# Reshaping a nanobody against the ATP synthase epsilon chain

The starting design was a 116-residue nanobody that sat across the helices and neighbouring strands of the bacterial ATP synthase epsilon chain. All structures and effects on binding were computed rather than measured, with each verdict reflecting how a predicted interface was judged.

Target sequence: MVTQFNFELVSPEEKLISESAFQVTIPGQEGDVGVRAGHMSLVISMRPGVVTIQREENSVAEKIFIAGGFADIGQDHVTVLAEEAIPVANLSREKLEAELRDLEDDIKMADNDADIARIQNKKALVGVMLLSLAA

Starting nanobody: QVQLVESGGGLVQPGGRLRLSCAASGFSFNFYDMQWYRQSPGTERELVAAIRGITGAADYGDSVKGRFTISRDNAKTTVYLEMNSLKPEDTATYYCSAKNFFNTYWGRGTQVTVSS

Predicted starting complex, target first:
Amino acid sequence: MVTQFNFELVSPEEKLISESAFQVTIPGQEGDVGVRAGHMSLVISMRPGVVTIQREENSVAEKIFIAGGFADIGQDHVTVLAEEAIPVANLSREKLEAELRDLEDDIKMADNDADIARIQNKKALVGVMLLSLAA
Amino acid sequence: QVQLVESGGGLVQPGGRLRLSCAASGFSFNFYDMQWYRQSPGTERELVAAIRGITGAADYGDSVKGRFTISRDNAKTTVYLEMNSLKPEDTATYYCSAKNFFNTYWGRGTQVTVSS
Repeated sequence: MVTQFNFELVSPEEKLISESAFQVTIPGQEGDVGVRAGHMSLVISMRPGVVTIQREENSVAEKIFIAGGFADIGQDHVTVLAEEAIPVANLSREKLEAELRDLEDDIKMADNDADIARIQNKKALVGVMLLSLAA
Repeated sequence: QVQLVESGGGLVQPGGRLRLSCAASGFSFNFYDMQWYRQSPGTERELVAAIRGITGAADYGDSVKGRFTISRDNAKTTVYLEMNSLKPEDTATYYCSAKNFFNTYWGRGTQVTVSS
């Protein structure tokens, strides 16, 4: 009975995770994708959000926040190519809220529309990170 | 490959000046806050100055306010530390650091010695 598949999480600099998994959930642009062994082949783009990794059928899932990227899904593997990744357990609400305040100050100091848009995008990312702590 | 390469350290007399440079590569420089830290033997690493990625807003440790200036050139992916009115207690290895919520990168350091 095949219930396990190979899960890899890779950033541009390193392979962060390479382990067997029972189930993962991927934050796809068009909605979350739950994956178990035997899933159809699929390549999806990801929105900023949480990848969950349940290593065994009865285990607690680990949560990894990713800032975007792609997932390659197949019958016996899932490879997540993340632009940036951090375990949700390593996030701090206090630090995230402080960063939001600093980003609001940055908007007041910004002197062009391109920089404002970049700061707004970073604010949106920090907001999603804060939501991941509430779940 | 992420690299932070410090340069510009050396030996200088008290009251002198130096300019440190940190050339960065291998990451999205504009989205990282940059810092200078320093460490003397037997002490903990101390924050000297920090500069925000997009806006360039700067902050300084109390012991260097008014004497040191941090700046960044995003086009050259380089951060600078202009050090004026140097004192013997500024003697340390100076480290460049890049931080965001996902990563912290460190340079190898450059030695600054302030001595008669």

Numbering runs sequentially along each chain, without an antibody scheme. Mutated residues are always the nanobody's, and their contact partners the target's.

In CDR2, Arg52 formed salt bridges with target Glu99 and Asp106, while Ile54, Thr55 and Ala57 of the same loop lay against the helices. In CDR3, Phe101 and Phe102 rested on a largely hydrophobic surface, and Asn103 hydrogen-bonded to target Glu84.

## CDR3 and the neighbouring loops

Round 1 introduced aspartate in place of Asn30, arginine in place of Asn100, tyrosine in place of Phe102 and glutamate in place of Thr104. Asn30 and Thr104 had no steady partners, Asn100 grazed Glu84, and Phe102 nestled among target Phe65, Ala67, Glu84, Ala85, Ile86, Leu125 and Met129. The combination was predicted to be damaging, leaving the start as the running best. The variant could not be placed reliably. Burying a tyrosine hydroxyl may have been costly, but no single mutation could be blamed.

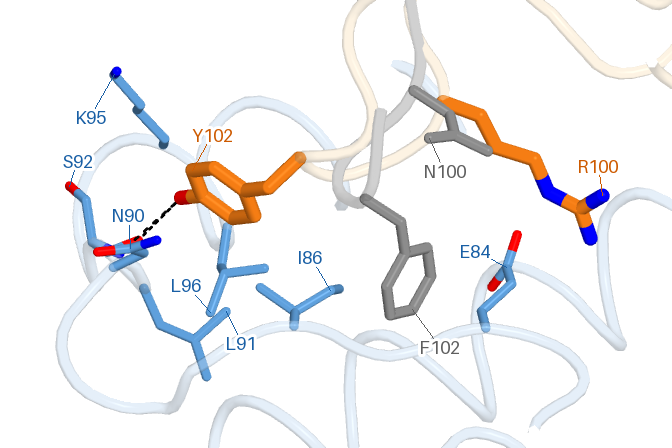
Tyrosine in place of Phe102 and arginine in place of Asn100 near target Glu84, Ile86 and Leu96, with old side chains gray, new ones orange and target residues blue. Dashes in these pictures mark polar contacts in a single prediction; a bond that most other predictions lack is treated as absent in the text.

Round 2 put serine in place of Gly53, a CDR2 residue without a lasting target contact. This was predicted to be advantageous and became the running best. Ser53 only brushed target Lys122, a contact too slight to explain the gain clearly.

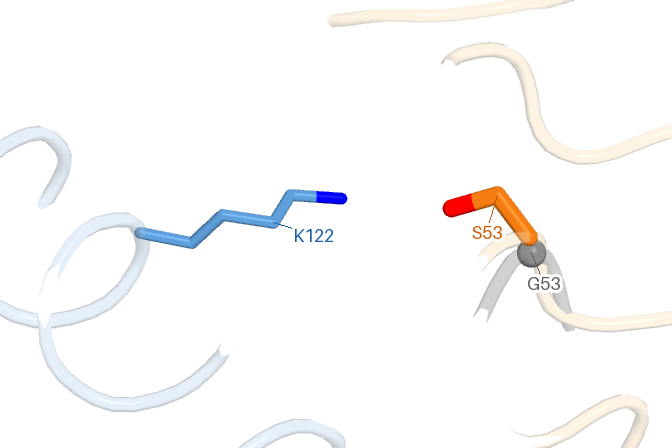
Serine in place of Gly53, beside target Lys122.

Round 3 tried valine in place of Phe101, whose ring lay against target Lys95, Leu96, Glu99 and Met129. Predicted to be advantageous, the mutation joined Ser53 in the running best. Valine kept all those contacts except Lys95, suggesting that a compact hydrophobic group fitted against the helices more comfortably than a ring.

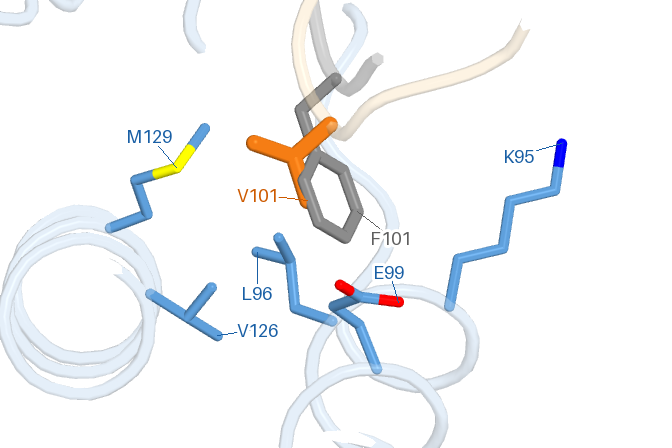
Valine in place of Phe101, with target Lys95, Leu96, Glu99, Val126 and Met129.

## The acidic surface and the CDR3 flank

Round 4 combined lysine in place of both Arg52 and Thr55 with arginine in place of both Asn103 and Tyr105. In the running best, Arg52 paired with target Glu99, Asp102 and Asp106. Thr55 hydrogen-bonded to Asp106 and Asn103 to Glu84, while Tyr105 skimmed Glu13. The set was predicted to be severely damaging and was dropped.

Lys55 formed a salt bridge with target Asp111, both arginines paired with Glu13, and Arg103 also paired with Glu84. However, Lys52 held only Asp106, and nanobody Val101 lost target Leu96. The new charge pairs apparently could not make up for what was disturbed, although the individual effects remained unresolved.

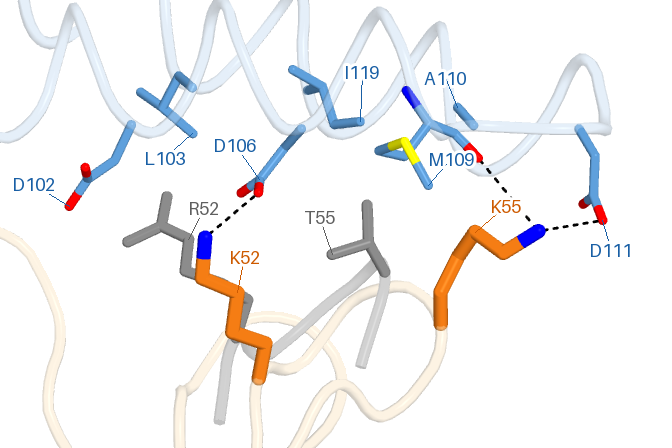
Lysine in place of Thr55 and of Arg52, near target Asp102, Asp106, Met109 and Asp111.

Round 5 tested glutamate in place of Thr104, which had no steady partner. The mutation was predicted to be tolerated, with essentially no change, and was not kept. Glu104 did not engage the target either, which probably explained its neutrality.

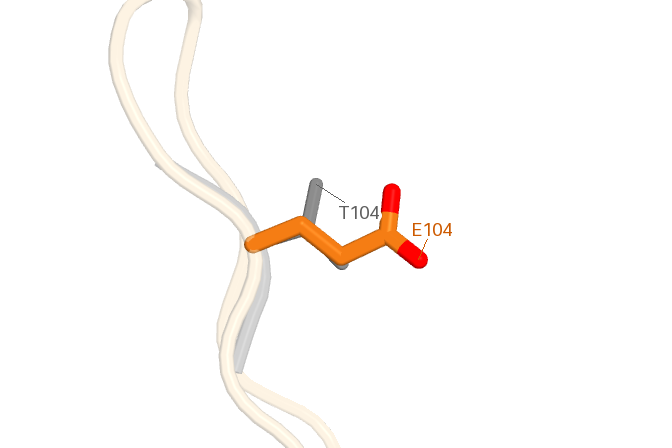
Glutamate in place of Thr104, with no target residue near enough to show.

## The hydrophobic pocket and adjacent CDR1

Round 6 placed leucine in place of Phe102, the occupant of the pocket between the target's strands and helix. The prediction was that this would be severely damaging, so phenylalanine stayed. Leucine still touched Phe65, Glu84, Ile86 and Met129 but lost Ala67, Ala85 and Leu125. Hydrophobicity alone seemed insufficient without the ring's reach and flat shape.

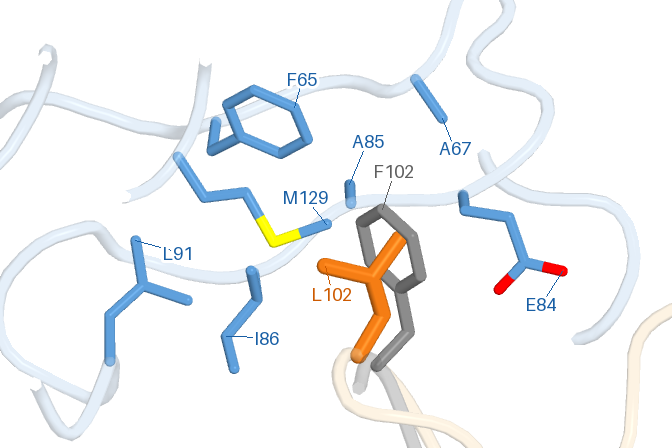
Leucine in place of Phe102, among target Phe65, Ala67, Ile86 and Met129.

Round 7 brought aspartate in place of both Asn30 and Tyr32, valine in place of Ser53 and glutamate in place of Thr104. Asn30 had lightly touched target Arg118, and Tyr32 had grazed Glu84. Ser53 by then hydrogen-bonded to Lys122, while Thr104 remained unengaged. Together the mutations were predicted to be advantageous, and all four entered the running best.

Asp30 formed a salt bridge with target Arg118, and Asp32 formed one with Lys122 despite lying against the similarly charged Glu99. Val53 and Glu104 had no steady partners, but nanobody Phe29, Ile54 and Thr55 gained packing contacts. Matching the basic patch with acids was a plausible source of the benefit, though this round isolated no mutation.

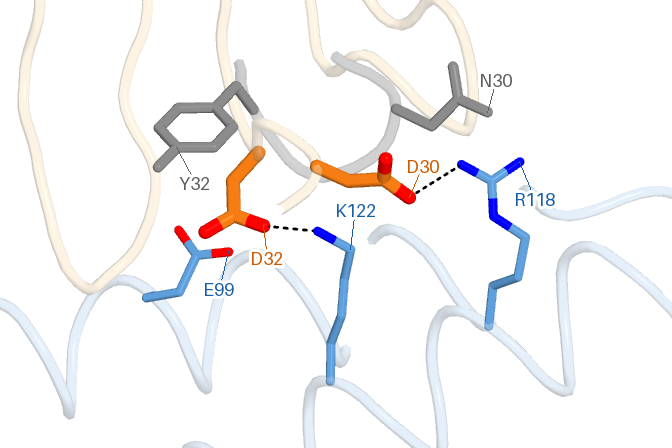
Aspartate in place of Tyr32 and of Asn30 near target Glu99, Arg118 and Lys122, with the old nanobody laid onto the new pose.

Round 8 put lysine in place of Phe102, which still spanned the pocket from target Phe65 to Met129. It was predicted to be damaging and was discarded. Lysine hydrogen-bonded to the Ala85 backbone but packed only against Ile86, and nanobody Asn103 lost its bond to Glu84. A flexible, charged chain was probably a poor filling for this mostly nonpolar site.

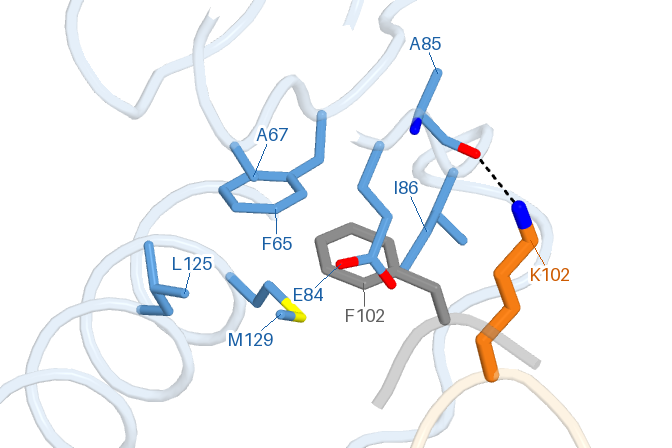
Lysine in place of Phe102, with target Phe65, Glu84, Ala85, Ile86 and Met129.

## The helical face around target Glu99

Round 9 used glycine in place of Arg52, which bridged target Glu99 and Asp106. This mutation was predicted to be severely damaging, and the running best stood. No dependable binding pose emerged, consistent with the arginine's salt bridges helping to position the nanobody.

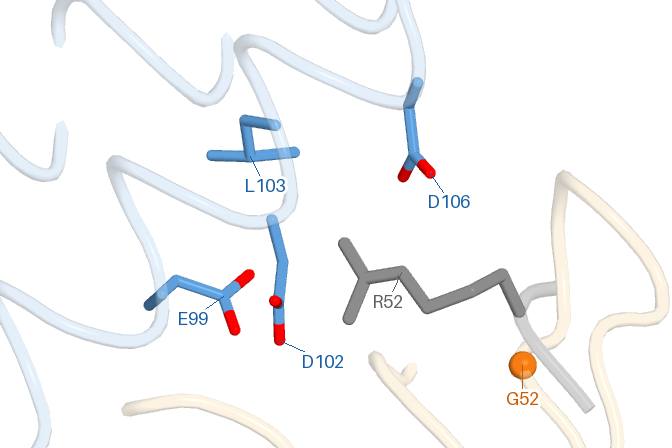
Glycine in place of Arg52, with target Glu99, Asp102, Leu103 and Asp106.

Round 10 tried tryptophan in place of Val101, which touched target Leu96, Glu99 and Met129. Predicted to be strongly damaging, it was set aside. Tryptophan kept Glu99 and Met129 but exchanged Leu96 for Val126. Alongside the earlier phenylalanine result, this suggested that large rings sat awkwardly here.

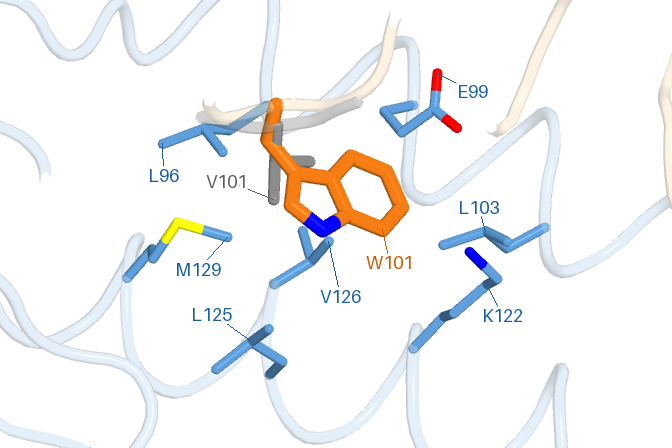
Tryptophan in place of Val101, near target Leu96, Glu99, Val126 and Met129.

Round 11 combined tyrosine in place of Asp32, serine in place of Thr55, glutamate in place of Val101 and arginine in place of Phe102. Asp32 had paired with target Lys122, Thr55 had rested on Asp106 and Met109, and the two CDR3 residues had covered the hydrophobic surface around Met129. The set was predicted to be severely damaging, and none of it was kept. The pose was too uncertain to assign contacts. Putting two charges into hydrophobic sites was a likely contributor, but could not be separated from the other changes.

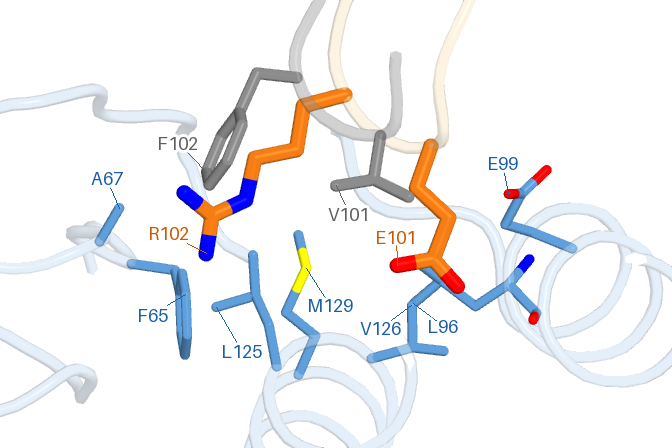
Arginine in place of Phe102 and glutamate in place of Val101 near target Phe65, Leu96 and Met129, with the variant laid onto the earlier pose.

Round 12 tested asparagine in place of Arg52, the partner of target Glu99 and Asp106. Arginine was retained, since the replacement was predicted to be severely damaging. Asn52 offered a hydrogen bond to Asp106 but no salt bridge, presumably lacking both the length and the charge to hold the two acids.

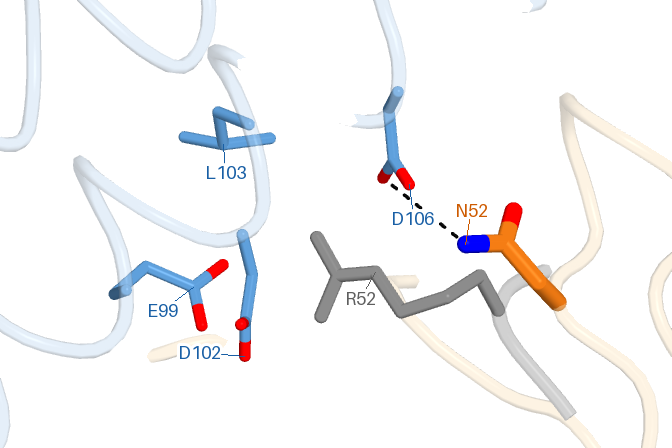
Asparagine in place of Arg52, with target Glu99, Asp102, Leu103 and Asp106.

Round 13 introduced alanine in place of Thr55, which lay against target Asp106 and Met109. It was predicted to be tolerated, without a gain, so threonine remained. Alanine kept Asp106 and gave up Met109, implying that the latter contact mattered little.

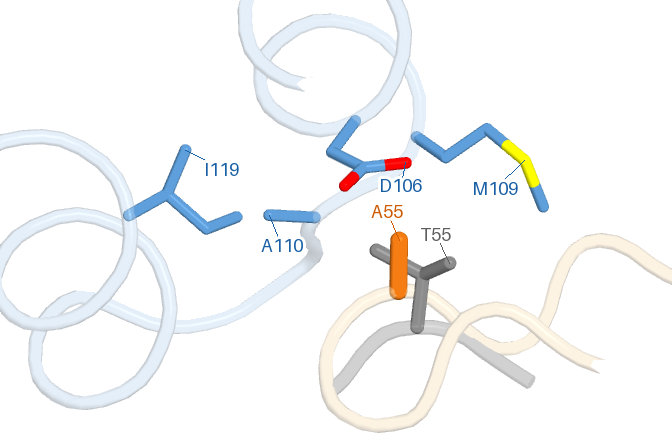
Alanine in place of Thr55, near target Asp106, Met109, Ala110 and Ile119.

## CDR1 and the basic patch

Round 14 put asparagine in place of Asp32, which paired with target Lys122 while pressing against Glu99. The mutation was predicted to be damaging and was not carried forward. Asn32 had no steady partner. Because the two side chains are similar in size, the attraction to Lys122 had probably outweighed the repulsion from Glu99.

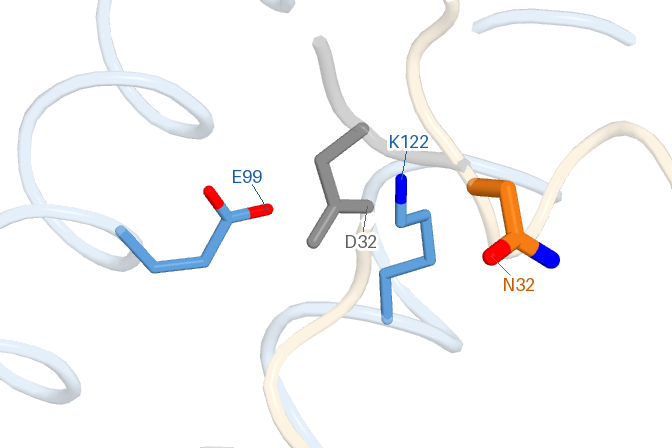
Asparagine in place of Asp32, with target Glu99 and Lys122.

Round 15 tried histidine in place of Phe29, which rested on target Ala67, Glu84 and Leu125. The predicted effect was neutral, and the running best was unchanged. His29 made no lasting contact, so the contacts did not explain why it was tolerated.

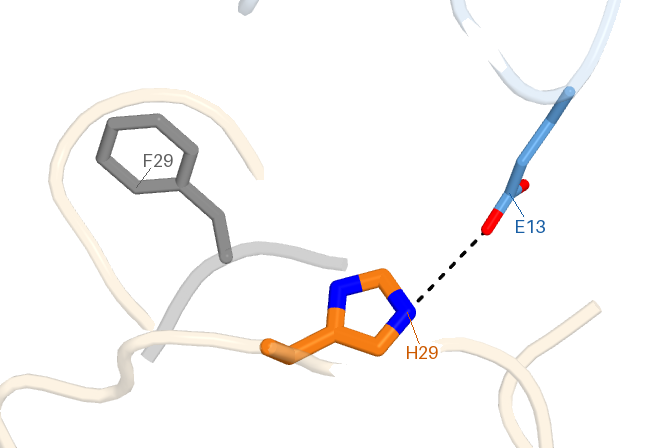
Histidine in place of Phe29, with target Glu13 and the old nanobody laid onto the new pose.

Round 16 used glutamate in place of Asp30, the salt-bridge partner of target Arg118. It was predicted to be tolerated but no better, and aspartate stayed. Glu30 preserved the bridge, packed against target Lys122 and hydrogen-bonded to it through the nanobody backbone. Either acid appeared able to serve here.

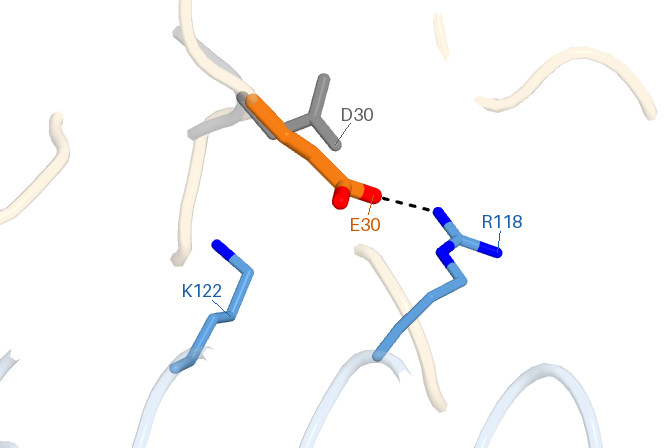
Glutamate in place of Asp30, with target Arg118 and Lys122.

## The whole interface

The best design overall came from round 7, and its predicted interface was far better than the starting one. It carried aspartate at positions 30 and 32, valine at 53 and 101, and glutamate at 104.

Final nanobody: QVQLVESGGGLVQPGGRLRLSCAASGFSFDFDDMQWYRQSPGTERELVAAIRVITGAADYGDSVKGRFTISRDNAKTTVYLEMNSLKPEDTATYYCSAKNVFNEYWGRGTQVTVSS

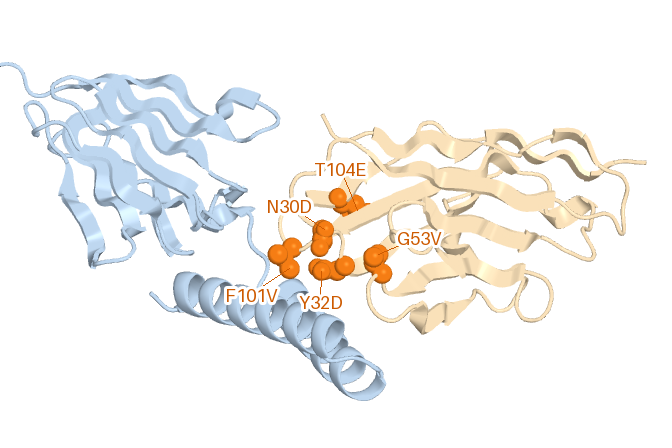
The final complex, with the target pale blue, the nanobody pale orange and side chains that differ from the start as orange spheres.

The predictions favored a hydrophobic core flanked by matched charges. Nanobody position 102 did best with phenylalanine filling the pocket, and position 101 with compact valine. Arginine at 52 spanned target Glu99 and Asp106. In CDR1, aspartate at 32 met target Lys122, and either acid at 30 met Arg118. Positions 29, 55 and 104 accepted the single mutations tried.

The predictions argued against leucine or a charged residue at 102, large rings at 101, short neutral residues at 52 and removing the charge at 32. They also gave no support to adding several positive charges at once, even when those found acidic partners on the target.